Side-chain changes in a nanobody modelled against a helix-turn-helix transcriptional regulator

Target, a helix-turn-helix transcriptional regulator from Betaproteobacteria: MKIGNRIRESREQKTLSQSELARRLGVSQPTVSDWENGKTEPSVDNLRTLAVELDVWFEWIVTGRGPRDFRPEVQEAQREYRVERELPADERHLQAVYRRLPPARREALLEFLKHWS

Starting nanobody: QVQLVESGGGLVQAGGSLRLSCAASGRTFRLKSMGWFRQAPGKEREFVAAILTYYGLTYYADSVKGRFTISRDNAKNTVYLQMNSLKPEDTAVYYCAANEYAKIEFKDEDEIAYWGQGTQVTVSS

Structure prediction before any mutation:
């Protein structure tokens, strides 16, 4: 599938006219029409701007390979989830040590930390 | 709704360097471009630099090209402006800006959807 076809497909998926896409990118409507019809090929910079505007992966719009839809809201949520789950190395070590303690020592450690902090 | 908070301004000698930061919060996944404008005393606010929120495309005003570098930290929704070889004419209030469109070649401030409060940069000779 050619680059122009992927641009048209993505634009139509977002229910954007050629004129509205052009306005959002800061190019003329004939420029978008020429890209879609294969009269001209977008520059690499244009393809980056298109990928961001149309919410598609850059590799896909350029090559047709891989997934098409880029979901920034999902990427943000997945990043925040991953960050919340990962503990710093010292905290992971503390957790591992705590889990190896007998119950009485866990209680003693928690009581010590209560007064220390 | 999106809030932008600048930091890193200050006083620096000509020839020096300074790094500005702009942290975005709120519905930041809607942002497709971010950048910087500046306003010197008695002048209109002018474009400095912009970056797409993904894929690394940047655009600079001619007056700062080669001296300033805009970058983005994907993990923190933060945009930076590294300002090197500073000149007294770079003295201005620097404003973070952001849009929900991918356009980065801005000509004036009327195209901007979100503004920060500004941070003062003063370059002494």

The site comprised helical target residues, including Arg23, Arg24 and the stretch from Asp45 to Glu53, with loop residues such as Asp55, Val56 and Phe70. Numbering is sequential along each chain and follows no antibody scheme. All structures and binding outcomes were computed, and none was measured in the laboratory. Each candidate was built on, and compared with, the best design so far, initially the starting nanobody.

Candidate 1 carried p.Lys32Tyr in CDR1. The lysine lay near target Lys14, rested against Val52 and Glu53, hydrogen-bonded to the Glu53 backbone and formed a salt bridge with Asp55. In silico, the change lowered affinity sharply. No reliable complex emerged, plausibly because tyrosine cannot supply the charge that pairs with target Asp55.

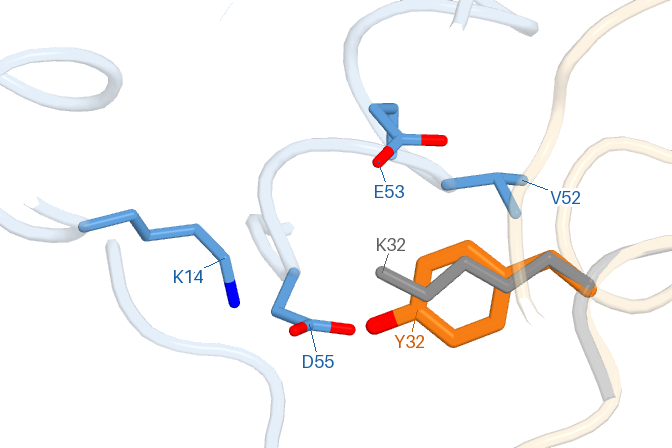
The p.Lys32Tyr variant is overlaid on the earlier pose near target Lys14, Val52, Glu53 and Asp55, with the old side chain gray, the new one orange and target residues blue. Dashes in these pictures mark polar contacts in a single prediction; the text goes by what most predictions agree on, which may be fewer bonds.

Candidate 2 combined p.Lys32Asn, at the same lysine, with p.Tyr55Thr in CDR2. Tyr55 lay against target Arg48, Ala51, Val52 and Phe58 and hydrogen-bonded to the Val56 and Phe58 backbones. The predicted verdict was severe impairment. The binder could not be placed with confidence, and losing either the charge or the ring could have been responsible.

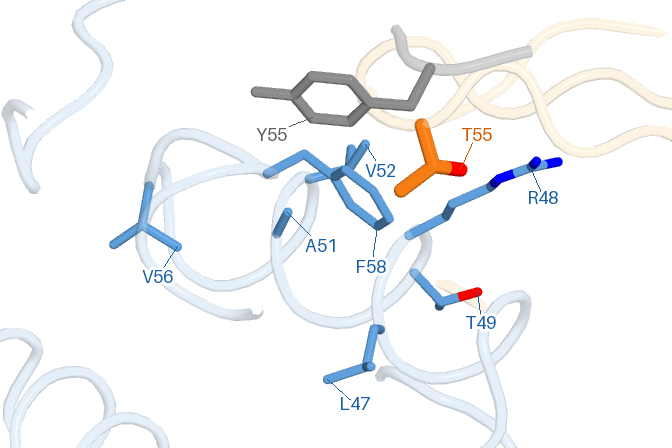
The p.Tyr55Thr change is overlaid on the earlier pose near target Arg48, Val52 and Phe58.

Candidate 3 paired p.Leu57Ile in CDR2 with p.Glu109Ala in CDR3. Leu57 touched target Asp45, while Glu109 had no lasting contact. Adding these changes was expected to make binding much weaker. No dependable pose resulted, and the sparse original contacts did not explain why.

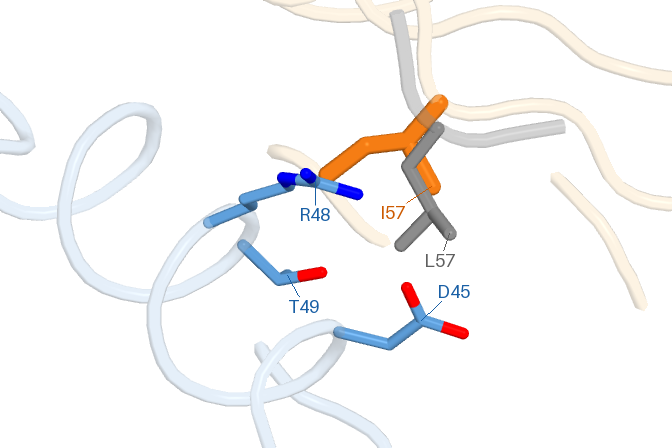
The p.Leu57Ile change is shown with target Asp45, Arg48 and Thr49.

Candidate 4 introduced p.Lys32Met, replacing the partner of target Asp55. This left a far weaker predicted binder, without a trustworthy pose. Methionine is long and flexible like lysine but neutral, so all three replacements pointed to a need for the charged amine.

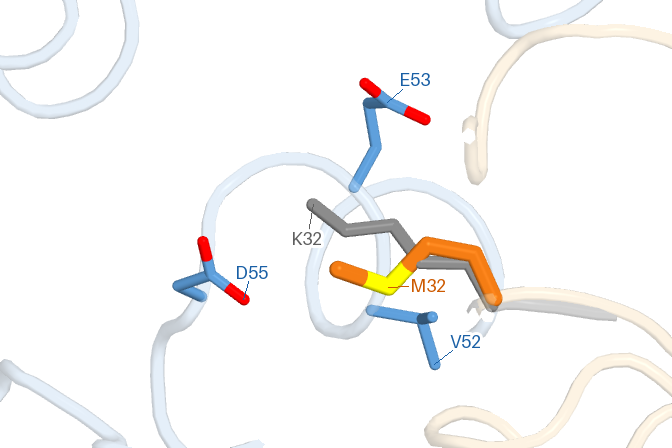
The p.Lys32Met variant is overlaid on the earlier pose near target Val52, Glu53 and Asp55.

Candidate 5 carried p.Tyr54Ser, at a CDR2 residue that leaned on target Phe70. This form was modelled to grip the target much less tightly. Its placement was uncertain, and serine was probably too short to reach Phe70.

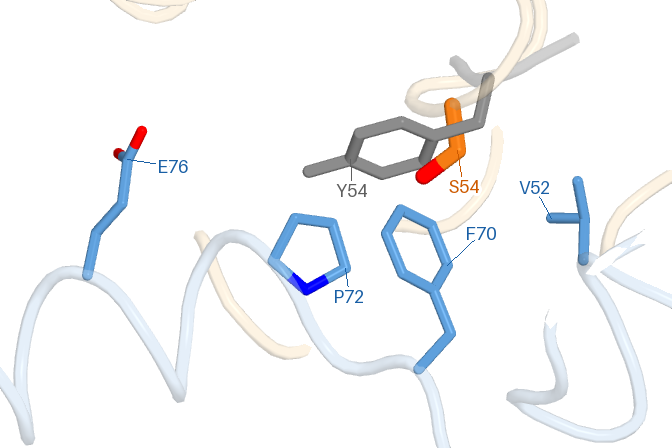
The p.Tyr54Ser change is shown with target Val52, Phe70 and Pro72.

Candidate 6 carried p.Phe29Ile in CDR1, where the ring covered target Pro72 and Glu73. The predicted binding outlook was negative. Isoleucine retained only the Glu73 contact, suggesting that a broad aromatic face suited the proline better.

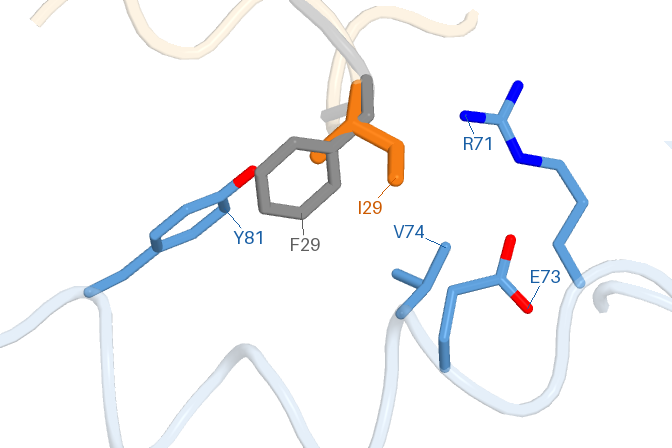
The p.Phe29Ile change is shown near target Arg71, Glu73 and Val74, with the old binder overlaid on the new pose.

Candidate 7 joined p.Leu57Ile, beside target Asp45, to p.Ala113Lys, at a CDR3 position without a persistent contact. Computed affinity fell steeply. Ile57 touched target Asp45 and Arg48, and Lys113 found no steady partner. However, binder Leu52 lost target Arg48 and Val52, and binder Ala102 lost Thr49. Isoleucine's branching may have disturbed neighboring packing, although it was never tested alone.

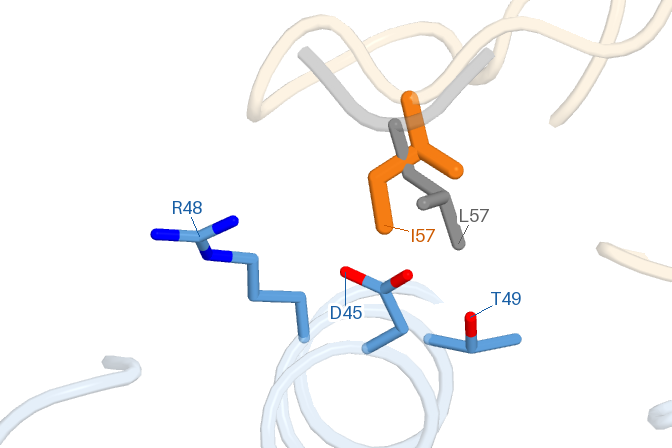
The p.Leu57Ile change is drawn beside target Asp45, Arg48 and Thr49.

Candidate 8 combined p.Phe29Lys, p.Tyr55Gly and p.Tyr101His. Phe29 had covered target Pro72 and Glu73, Tyr55 had occupied the patch around Val52, and Tyr101 in CDR3 had touched Arg23 and Arg24, hydrogen-bonding to the former. The modelled verdict was marked impairment. Lys29 kept only target Glu73, His101 kept only Arg24, and Gly55 held no steady contact. The binder shifted, gaining a hydrogen bond from its Tyr59 to target Thr49 and a salt bridge from its Glu111 to target Arg23. These apparently could not offset the lost packing and the broken backbone bond between binder Lys103 and target Arg24.

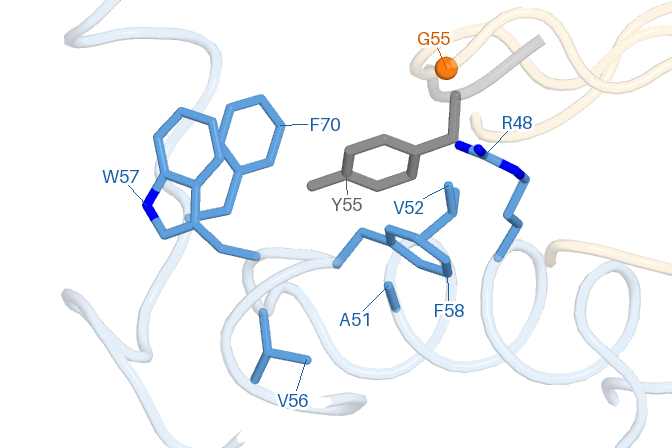
The p.Tyr55Gly change is shown with target Arg48, Ala51, Val52 and Phe58.

Candidate 9 paired p.Leu52Ile with p.Tyr55Ser. Leu52 in CDR2 had contacted target Arg48, Thr49 and Val52, adjoining the patch under Tyr55. The pair was predicted to weaken binding. Ile52 kept only target Val52, while Ser55 touched only Arg48, bonding to it through its own backbone. Reduced coverage of this helix was the likely cost.

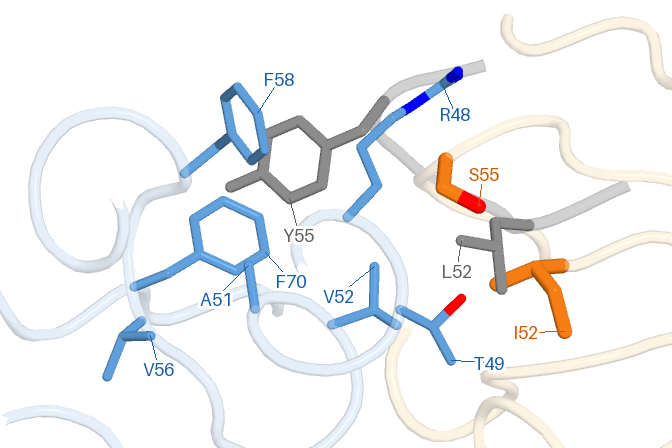
The p.Tyr55Ser and p.Leu52Ile changes are shown with target Arg48, Thr49, Val52 and Phe58.

Candidate 10 carried p.Leu57Asn and p.Tyr101Pro, replacing residues that met target Asp45 and the Arg23–Arg24 pair, respectively. The result was a much weaker binder by prediction. No convincing pose was found. Proline may have distorted CDR3, but its effect could not be separated from that of asparagine.

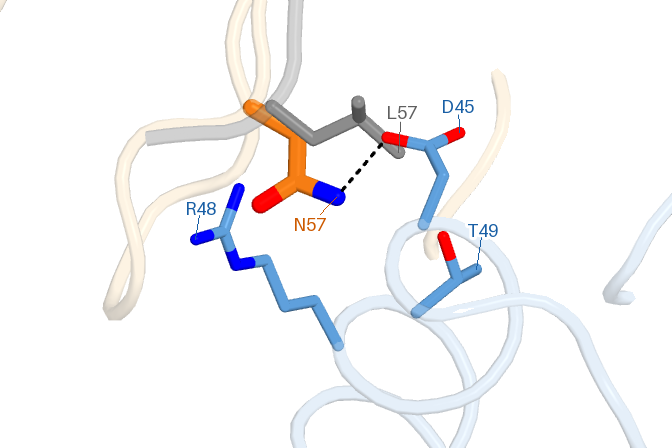
The p.Leu57Asn change is shown with target Asp45, Arg48 and Thr49.

Candidate 11 combined p.Tyr55Phe and p.Tyr101Asn, at the tyrosines bonded to the target's Val56 and Phe58 backbones and to its Arg23, respectively. This form was expected to hold the target far less tightly. The modelled arrangement was unreliable. Phenylalanine preserved a ring whereas asparagine did not, making position 101 the likelier cause.

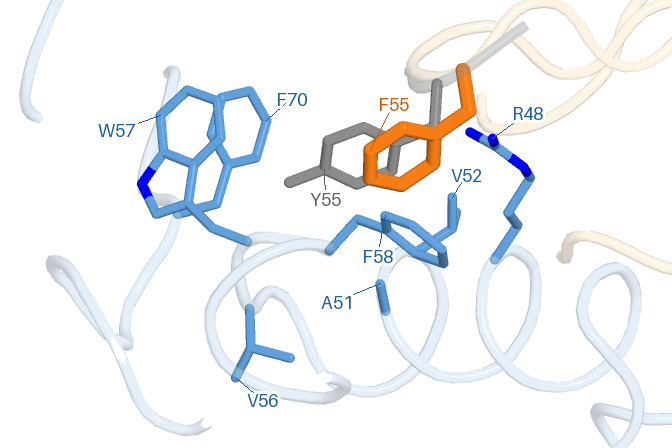
The p.Tyr55Phe change is shown with target Arg48, Val52, Val56 and Phe58.

Candidate 12 carried p.Tyr55Ile, p.Leu57Arg and p.Glu111Gln. Tyr55 had lain on the target's Val52 patch and Leu57 on its Asp45, while Glu111 had no stable partner. The computed outlook was strongly negative. No credible complex formed, perhaps because of the lost ring, though no change was isolated.

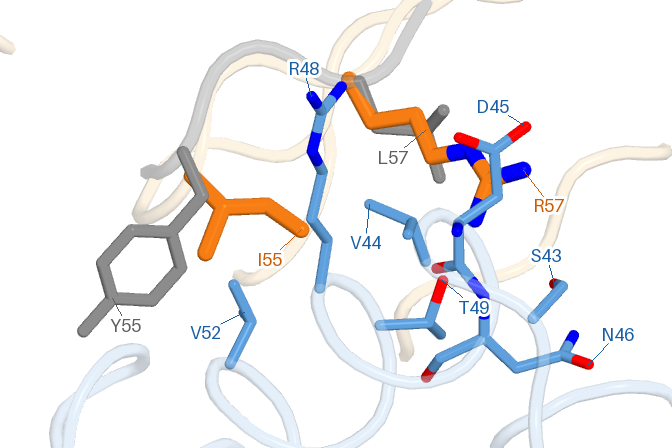
The p.Tyr55Ile and p.Leu57Arg changes are overlaid on the earlier pose near target Asp45, Arg48 and Val52.

Candidate 13 introduced p.Glu105Asn, at a CDR3 residue with no sustained target contact. In silico, affinity rose, and this became the best design so far. Asn105 grazed target Leu25 and Gly26. A short neutral amide may have sat more comfortably there than a carboxylate, though such light contact explained little.

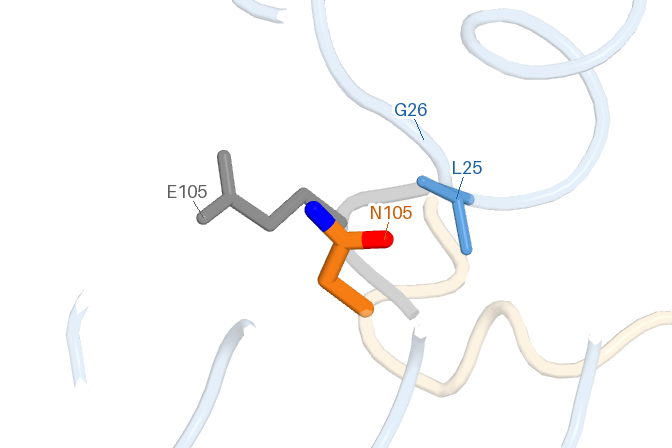
The p.Glu105Asn change is shown with target Leu25 and Gly26.

Candidate 14 added p.Thr53Ser, p.Tyr54Arg and p.Glu100Tyr. Binder Thr53 and Glu100 had only brushed target Val52 and Glu53, respectively, and Tyr54 had leaned on Phe70. The predicted verdict was improvement, and all three were carried forward. Ser53 and Tyr100 remained marginal contacts. Arg54 kept target Phe70, added Val52 and hydrogen-bonded to the Ala51 and Val56 backbones. A long side chain donating bonds to backbone carbonyls offered a plausible explanation, although the companion changes may have contributed.

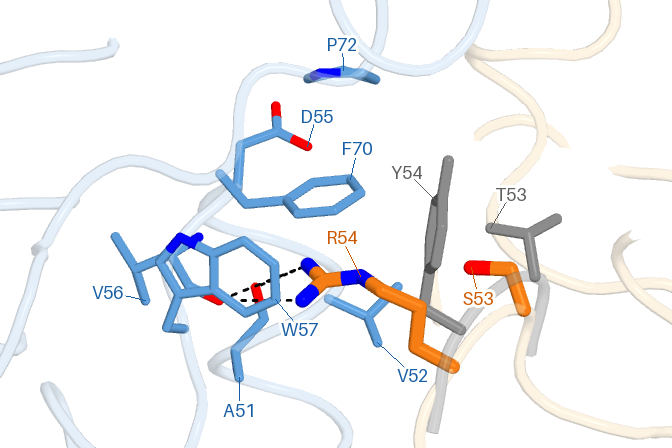
The p.Tyr54Arg and p.Thr53Ser changes are shown with target Ala51, Val52, Val56 and Phe70.

Candidate 15 added p.Tyr55Phe and p.Asp108Asn. Tyr55 still covered its patch but now hydrogen-bonded only to the target Phe58 backbone, and Asp108 had no regular contact. The additions were expected to tighten binding, and both were kept. Phe55 gave up that bond but preserved packing against target Arg48, Ala51, Val52 and Phe58, while Asn108 stayed unengaged. The hydroxyl thus appeared dispensable here, but the contacts did not explain the gain.

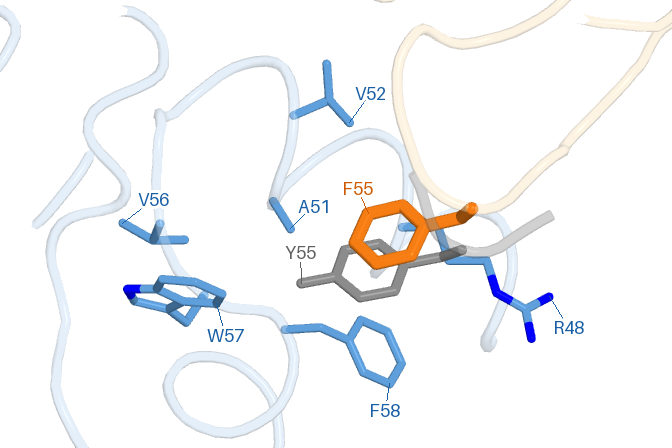
The p.Tyr55Phe change is drawn among target Arg48, Ala51, Val52 and Phe58.

Candidate 16 combined p.Arg54Lys and p.Tyr101Phe. Arg54 had bonded to the target Ala51 and Val56 backbones and touched Val52 and Phe70, while Tyr101 now touched only Arg24. The pair left a much weaker predicted binder. Phe101 contacted target Arg23 and Arg24, but Lys54 retained only Val52, and binder Phe55 lost target Ala51. Lysine probably could not reproduce the bonding of arginine's guanidinium group, though a role for position 101 was not excluded.

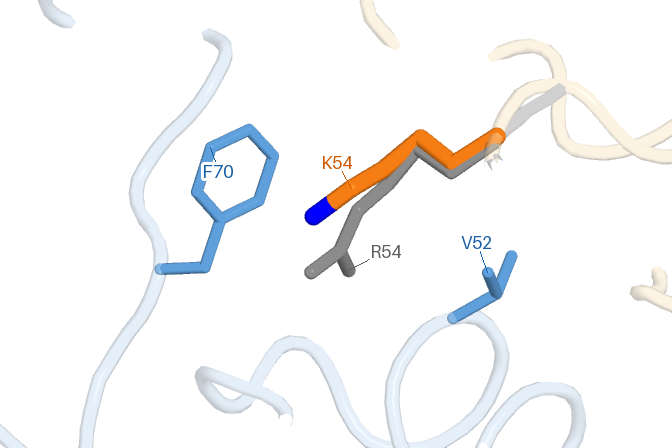
The p.Arg54Lys change is shown near target Val52 and Phe70, with the old binder overlaid on the new pose.

Candidate 15 was the best overall, with a confidently modelled interface and far better predicted binding than the start. It carried p.Thr53Ser, p.Tyr54Arg, p.Tyr55Phe, p.Glu100Tyr, p.Glu105Asn and p.Asp108Asn.

Final sequence: QVQLVESGGGLVQAGGSLRLSCAASGRTFRLKSMGWFRQAPGKEREFVAAILSRFGLTYYADSVKGRFTISRDNAKNTVYLQMNSLKPEDTAVYYCAANYYAKINFKNEDEIAYWGQGTQVTVSS

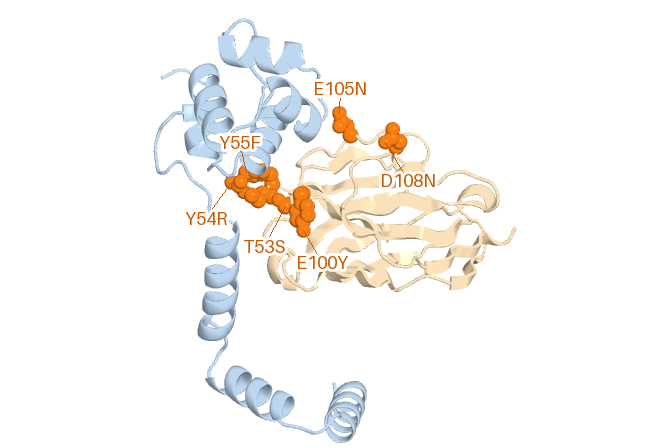
The final complex is shown with the target pale blue, the binder pale orange and side chains differing from the start as orange spheres.

The predictions favored a binder that surrounded target Val52, with leucine at position 52, an aromatic ring at 55 and arginine at 54 reaching the target backbone and Phe70. They also favored lysine at 32 opposite target Asp55, and phenylalanine at 29 over target Pro72. In CDR3, the preferred design held Tyr101 against target Arg24, bonded to that residue's backbone through the backbones of Ala102 and Lys103, and used a neutral Asn105 to hydrogen-bond to the target Gly26 backbone. The predictions disfavored neutral residues at binder position 32, serine at 54 and loss of the ring at 29. On less certain evidence from combined changes, they also argued against lysine at 54, nonaromatic residues at 55, and replacing Leu52, Leu57 or Tyr101.